# Sequence variants of a minibinder for a TIGR00725 family protein

The target is a TIGR00725 family protein.

Target sequence: MRISVIGSGSELDASTAEDAEAVGRLLAERGHTVVCGGMGGVMKAVCRGASEAGGETIGILPVDDPSAANEWVSTPIATGMGHARNVLVPLNGEAVIAISGSGGTLSEIGFANVYDRPVAGLRTHDLPWIEAVATPSEAVDYVESSTES

Starting minibinder: GKKEIYEKAQEIMKKEAFERALKVAKEKYGYTEEDLEKLVEENGLYDFYEKIMKFLARLIENNWDEDLILDTADDLAMGFYGEIVIALAAAN

A model of the two together, with the target as the first chain:
Amino acid sequence: MRISVIGSGSELDASTAEDAEAVGRLLAERGHTVVCGGMGGVMKAVCRGASEAGGETIGILPVDDPSAANEWVSTPIATGMGHARNVLVPLNGEAVIAISGSGGTLSEIGFANVYDRPVAGLRTHDLPWIEAVATPSEAVDYVESSTES
Amino acid sequence: GKKEIYEKAQEIMKKEAFERALKVAKEKYGYTEEDLEKLVEENGLYDFYEKIMKFLARLIENNWDEDLILDTADDLAMGFYGEIVIALAAAN
């Protein structure tokens, strides 16, 4: 499956970075493709974890230059849409894992809700539409089970 | 109050999505406003808009910060605009 991963593009603390890398690794090991914004922070950490486990990573970029993707993106997609590109990230996944985050993450959760995508939240916003999970393994288990219907 | 925040979010959606898309529709494809409204309806985009407003209403009802709600509305409006422009391109 294609699984969208969203979170802060800013520098991460070590535990958040470790969780993001573990999510990426687990998704790849279970045969899923990572979809993300292809930039820094959570996006880079999840792409690294997936790439090191042999998985595919798709980066949907806000700029028009595919070389702007972080080094762990295997398939960069340049859009030139700037901030508006955020709608495309949850659209192109069958489910969403949100890892930490700020206001930009909130809008992507909003789009996930609009597209009826299940959302697992690992240390992120406390919302009724989000399945709050405590571990990377729980996040991956939830998105797998939620997409079977 | 909460009604005022909701109305501000509606105005953001109108201004930053519908009006921007109408300008593109008129300038690039010669649409009237009625033509655009029909295209939006035929592509299920009124349902998309209503789901956005439902999400924002839930943030308001849960007493989230007004500035965060309106910034989120602005971001969601950009995405809605993108969906309308995609529908315009597909129809022409």
């Amino acid at each position: 499956m294609r699984i969208s991963v969203i979170g802060s593009g800013s520098e991460l603390d070590a535990s958040t970075a470790e969780d993001a890398e573990a999510v990426g690794r687990l998704l790849a090991e279970r045969g899923h493709t990572v979809v993300c914004g292809g930039m820094g922070g959570v996006m880079k950490a999840v792409c690294r974890g997936a790439s090191e486990a042999g998985g595919e990573t798709i980066g949907i970029l806000p700029v028009d230059d595919p070389s702007a993707a972080n080094e762990w993106v295997s398939t960069p997609i340049a859009t030139g849409m700037g901030h508006a590109r955020n709608v495309l990230v949850p659209l192109n996944g069958e489910a969403v894992i949100a890892i930490s985050g700020s206001g930009g993450t909130l809008s992507e959760i909003g789009f996930a809700n609009v597209y009826d995508r299940p959302v697992a939240g690992l240390r992120t916003h406390d919302l009724p539409w989000i399945e709050a999970v405590a571990t990377p393994s729980e996040a991956v288990d939830y998105v797998e089970s939620s997409t079977e219907s | 109050g909460k009604k005022e925040i909701y109305e501000k979010a509606q105005e953001i959606m109108k201004k930053e999505a519908f009006e921007r898309a109408l300008k593109v529709a008129k300038e690039k494809y010669g649409y009237t406003e009625e033509d655009l409204e029909k295209l939006v309806e035929e592509n299920g985009l009124y349902d998309f808009y209503e789901k956005i407003m439902k999400f924002l209403a839930r943030l308001i009802e849960n007493n989230w910060d007004e500035d965060l709600i309106l910034d989120t509305a602005d971001d969601l409006a950009m995405g809605f605009y993108g969906e309308i422009v995609i529908a315009l391109a597909a129809a022409n």

All structures and binding effects described here are computed rather than measured.

## I52R and D75E

What happens when binder I52, which grazes target V114, becomes arginine, while binder D75, which hydrogen-bonds to target H83 and touches S107, lengthens to glutamate?

The pair is predicted to weaken binding, so the starting design remains the current lead. The variant cannot be placed reliably on the target, leaving its contacts and each mutation's role unknown.

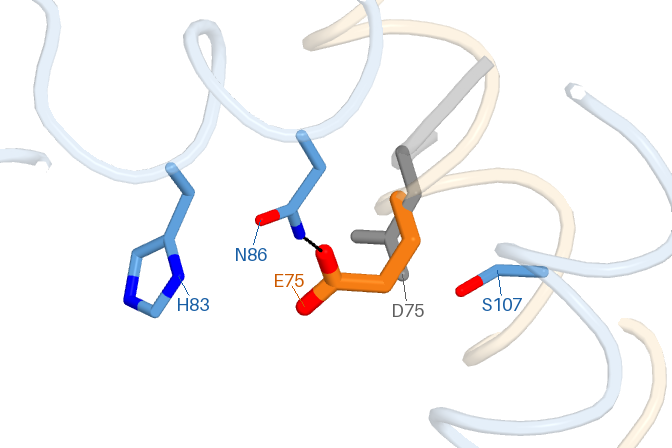
Binder D75E near target H83, N86 and S107, with the old side chain in gray, the new one in orange and target residues in blue. Here and below, any dashes link polar atoms that lie close in one sampled model; the text follows the consensus of the predictions, so the two can differ.

## E83L

Binder E83 hydrogen-bonds to target Y115. How does a nonpolar leucine fare in its place?

The mutation is computed to be favorable and joins the current lead. L83 rests against target V87, while the hydrogen bond disappears, as does a salt bridge from binder K51 to target D116. Covering this hydrophobic patch is probably worth more than those polar links.

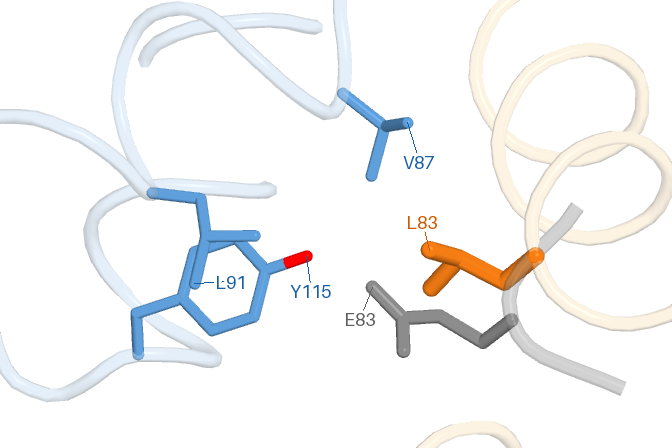
Binder E83L beside target V87, L91 and Y115.

## F48V

The ring of binder F48 lies against target F111, V114 and Y115. What if it shrinks to valine?

This is predicted to strengthen binding greatly, and the variant becomes the current lead. V48 only brushes V114 and Y115, but binder I52 now meets target F111, and binder D75 gains a backbone hydrogen bond to target N86. The bulky ring may have kept the binder's helices from settling onto the target.

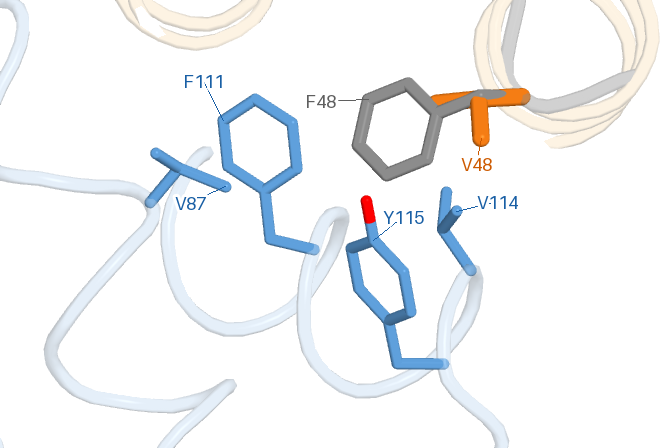
Binder F48V with target V87, F111, V114 and Y115.

## L76V

Binder L76, on helix 4, sits against target S107, G110 and F111. What does the shorter valine do here?

It is computed to be unfavorable, so leucine stays. V76 no longer reaches G110, and binder F55 loses target I109 and N113. Valine, which branches close to the backbone, probably fits both this space and the helix less well.

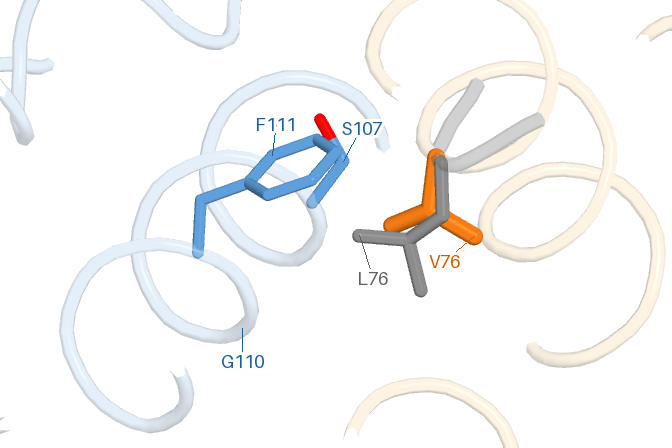
Binder L76V facing target S107, G110 and F111.

## D75G

In the current lead, binder D75 touches target S107 and makes a backbone hydrogen bond to N86. What if glycine removes its side chain?

The change is predicted to be advantageous and is carried forward. G75 gives up the S107 contact but keeps the hydrogen bond. One plausible reason is that a carboxylate pays a price for shedding water so close to the target, which glycine avoids.

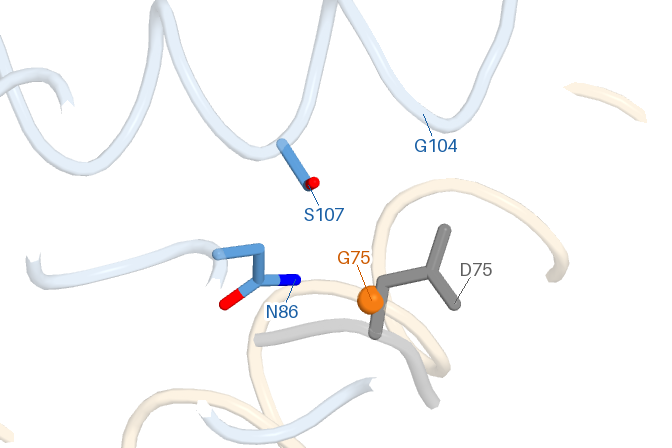
Binder D75G near target N86, G104 and S107.

## G79N

One helical turn along, binder G79 lightly touches target A84, N86, V87 and F111. How does asparagine compare?

It is predicted to be severely damaging, and glycine is retained. N79 contacts V87 and F111, but binder G75 loses its hydrogen bond to target N86. The added side chain may wedge apart surfaces that otherwise lie close together.

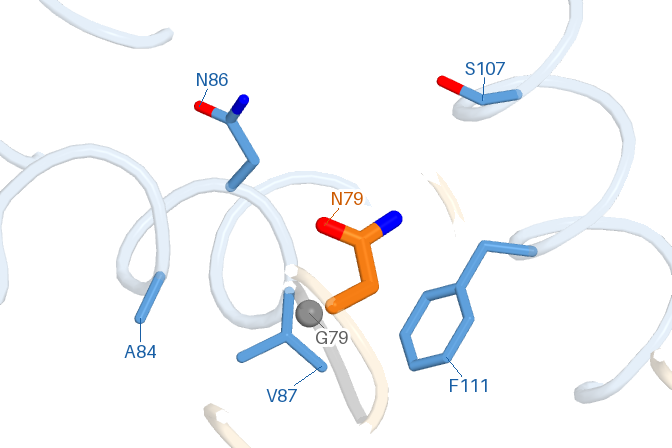
Binder G79N among target A84, N86, V87 and F111.

## M78G and G82Y

Binder M78 lies against target H83 and A84, while binder G82 skims target M81 and A84. What if the first becomes glycine and the second tyrosine?

The combination is computed to be highly unfavorable and is dropped. Y82 contacts M81 and G78 hardly reaches A84. Binder G75 loses its bond to target N86, and binder L59 parts from target W129. The redistributed bulk may shift the binder, though either mutation could be responsible.

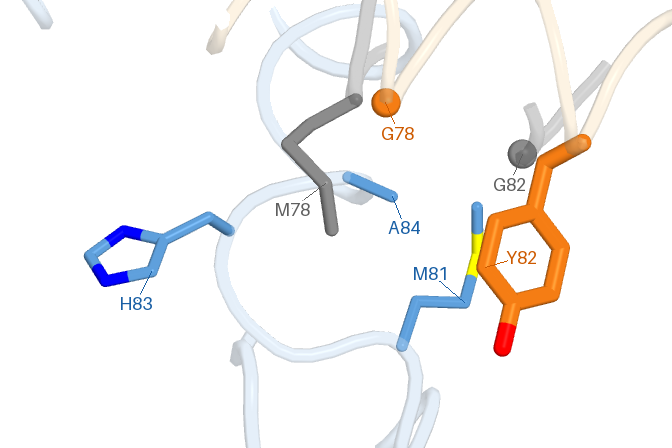
Binder M78G and G82Y with target M81, H83 and A84.

## L76M

How does flexible methionine compare with binder L76 against target S107, G110 and F111?

The swap is predicted to be tolerated, with no clear gain, so the current lead keeps leucine. M76 reaches the same residues, and binder T72 trades its packing against target S107 for a backbone hydrogen bond. Methionine seems to supply the reach that valine lacks.

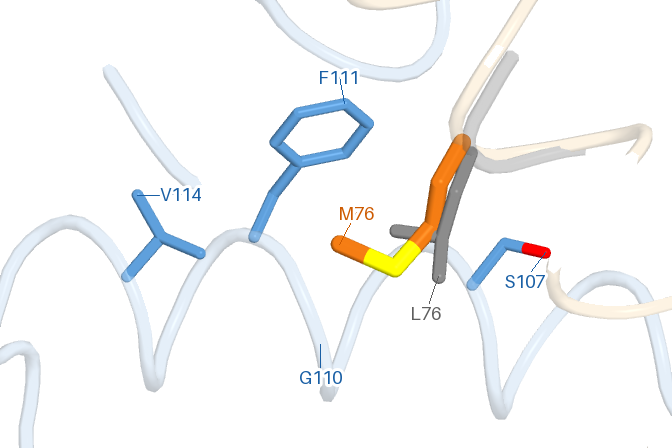
Binder L76M beside target S107, G110, F111 and V114.

## L59A and L76F

Binder L59 touches target W129, and binder L76 covers target S107, G110 and F111. What comes of trimming the first to alanine and enlarging the second to phenylalanine?

Together they are predicted to weaken binding sharply, and both leucines stay. F76 keeps the same neighbors, but A59 makes no lasting contact. Binder F55 also loses target I109 and N113, and binder W64 loses target H125. Crowding by the ring, lost support from L59, or both could be the cause.

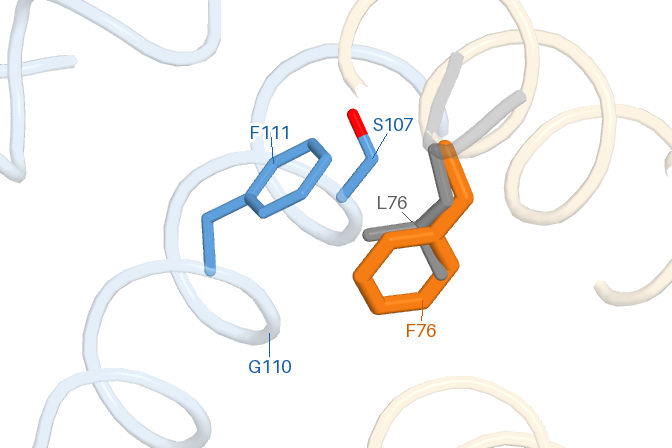
Binder L76F with target S107, G110 and F111.

## R58Y and D71E

Binder R58 leans on target W129, while binder D71 has no stable partner on the target. What do tyrosine at 58 and glutamate at 71 change?

The pair is computed to be favorable, and both enter the current lead. Y58 spans target L127, P128 and W129, and E71 reaches target G103. Binder F55 picks up target L127, although binder L59 loses W129. An aromatic ring plausibly suits this nonpolar loop, but neither mutation is tested alone.

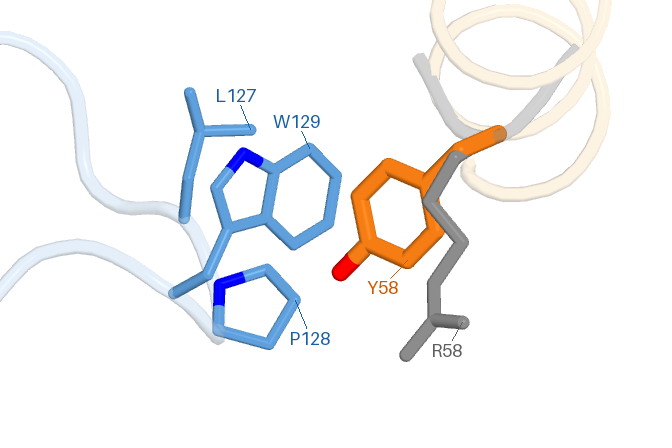
Binder R58Y alongside target L127, P128 and W129.

## I52W

Binder I52, on helix 3, contacts target F111. What is the effect of a much larger tryptophan?

The mutation is predicted to be very damaging and is not kept. W52 touches target V114 as well as F111, yet the hydrogen bond between binder G75 and target N86 is gone. As at position 48, a large ring may prop the interface open.

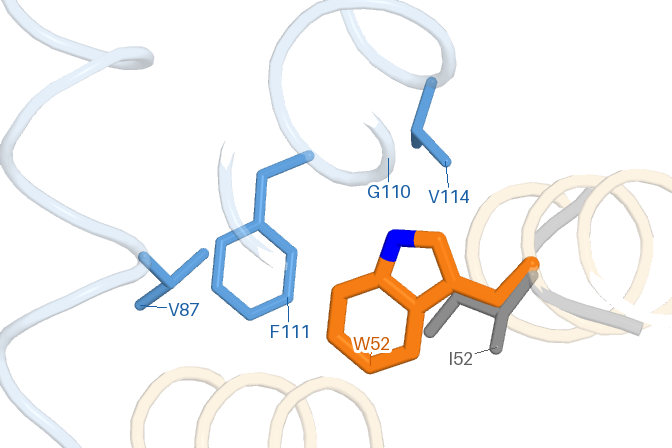
Binder I52W near target V87, G110, F111 and V114.

## F55Y and L76H

Binder F55 nestles among target I109, G110, N113, L127 and W129, while binder L76 meets target S107, G110 and F111. What if they become tyrosine and histidine, respectively?

This variant is computed to be strongly unfavorable, leaving the current lead unchanged. Y55 and H76 hydrogen-bond to the target backbone at L106 and S107, respectively, but Y55 loses I109, N113 and L127, and H76 loses G110. The new bonds may not repay the cost of burying polar groups, though the two effects cannot be separated.

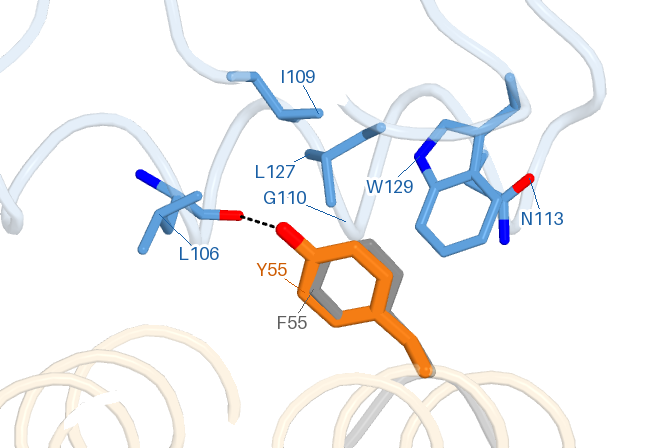
Binder F55Y among target L106, I109, G110, N113, L127 and W129.

## F55M

What if binder F55, surrounded by target I109, G110, N113, L127 and W129, becomes methionine instead?

Predicted binding is essentially unchanged, and phenylalanine stays. M55 holds only G110 and W129, while binder V48 gains target V114 and binder L68 gains target S102. These adjustments may compensate, suggesting that nonpolar character matters more here than the ring itself.

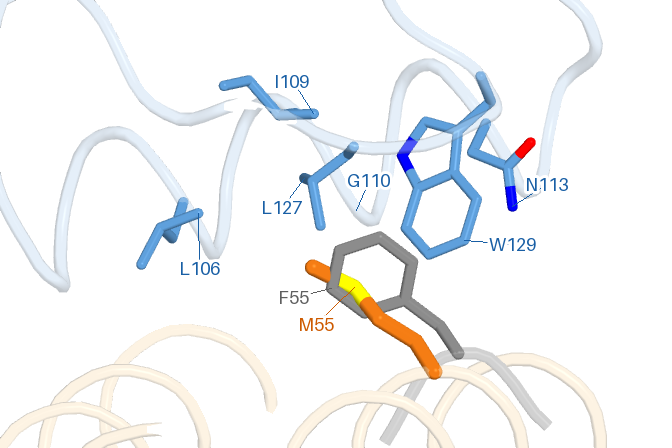
Binder F55M with target L106, I109, G110, N113, L127 and W129.

## W64Q and L83Y

W64, in a binder loop, contacts target L106, H125, D126 and L127, and binder L83 touches target V87. How do glutamine at 64 and tyrosine at 83 perform?

They are predicted to weaken binding substantially, and neither is adopted. Y83 keeps V87 and hydrogen-bonds to target Y115, whereas Q64 merely grazes L127. Losing tryptophan's broad surface could be costly, but the tyrosine may contribute too.

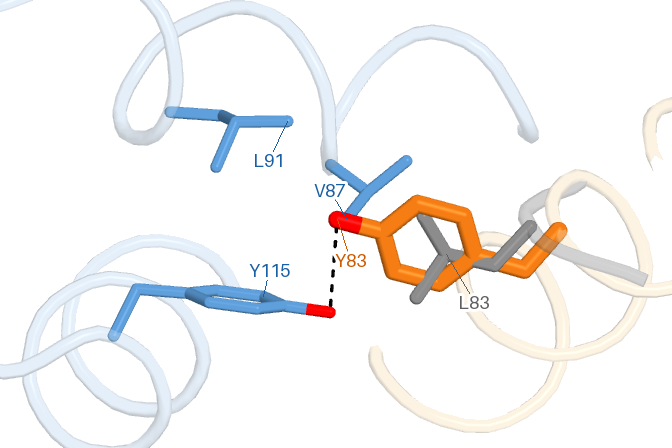
Binder L83Y beside target V87, L91 and Y115.

## M78L

In the current lead, binder M78 rests on target H83. What does leucine do there?

The mutation is computed to be roughly neutral, so methionine remains. L78 makes only glancing contact with target H83 and A84, which suggests that close packing here adds little.

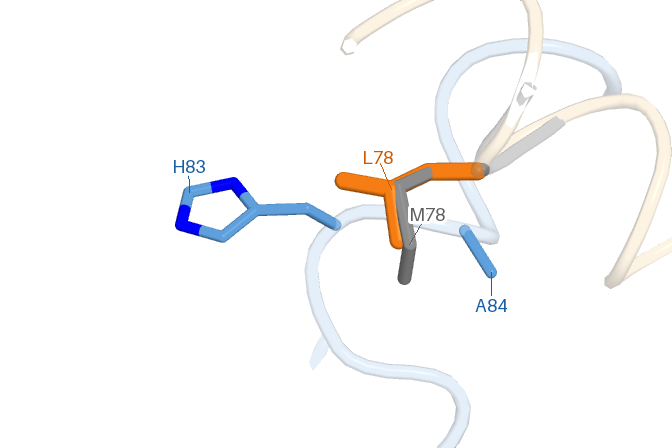
Binder M78L next to target H83 and A84.

## W64Y

Binder W64 spreads over target L106, H125, D126 and L127. How does the smaller aromatic tyrosine compare?

It is predicted to be tolerated, without displacing the current lead. Y64 keeps L127 and hydrogen-bonds to the backbone of D126, while binder L68 picks up target H125. These contacts probably offset the smaller ring.

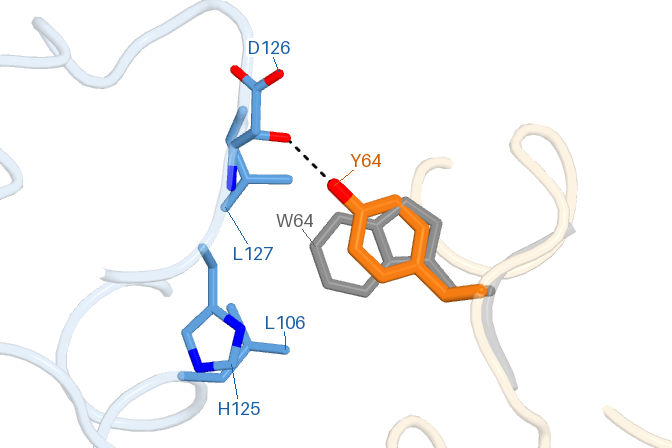
Binder W64Y with target L106, H125, D126 and L127.

## F48V, R58Y, D71E, D75G and E83L together

The best design overall carries these five mutations. Its interface is modelled with confidence, and it is computed to be far more favorable than the start.

Final sequence: GKKEIYEKAQEIMKKEAFERALKVAKEKYGYTEEDLEKLVEENGLYDVYEKIMKFLAYLIENNWDEDLILETADGLAMGFYGLIVIALAAAN

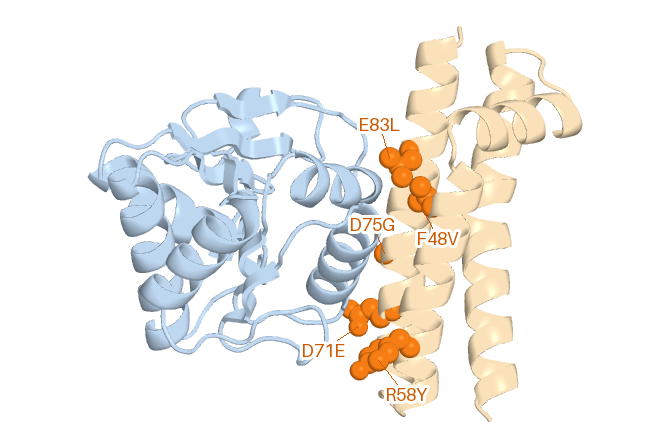
The whole final complex, with the target in pale blue, the binder in pale orange and side chains that differ from the start as orange spheres.

## What this target wants from a binder

The predictions favor a close-fitting, largely nonpolar face. Binder positions 55 and 76 cover the target helix around G110, with phenylalanine or methionine at 55 and leucine or methionine at 76. Binder I52 meets target F111, binder L68 and T72 line target L106, and leucine at binder position 83 suits target V87. Aromatic side chains fit the target loop from H125 to W129: tryptophan or tyrosine at binder position 64, and tyrosine at 58, favored together with glutamate at 71.

Elsewhere on the binder, small residues are favored: valine at 48 and glycine at 75 and 79. They appear to leave room for the backbone hydrogen bond to target N86, which several of the most damaging variants lose.

The predictions argue against large rings at binder positions 48 and 52, asparagine at 79 and valine at 76. Paired mutations also caution, less conclusively, against polar groups at 55 and 76, a ring at 76, bulk at 82 and removing the ring at 64.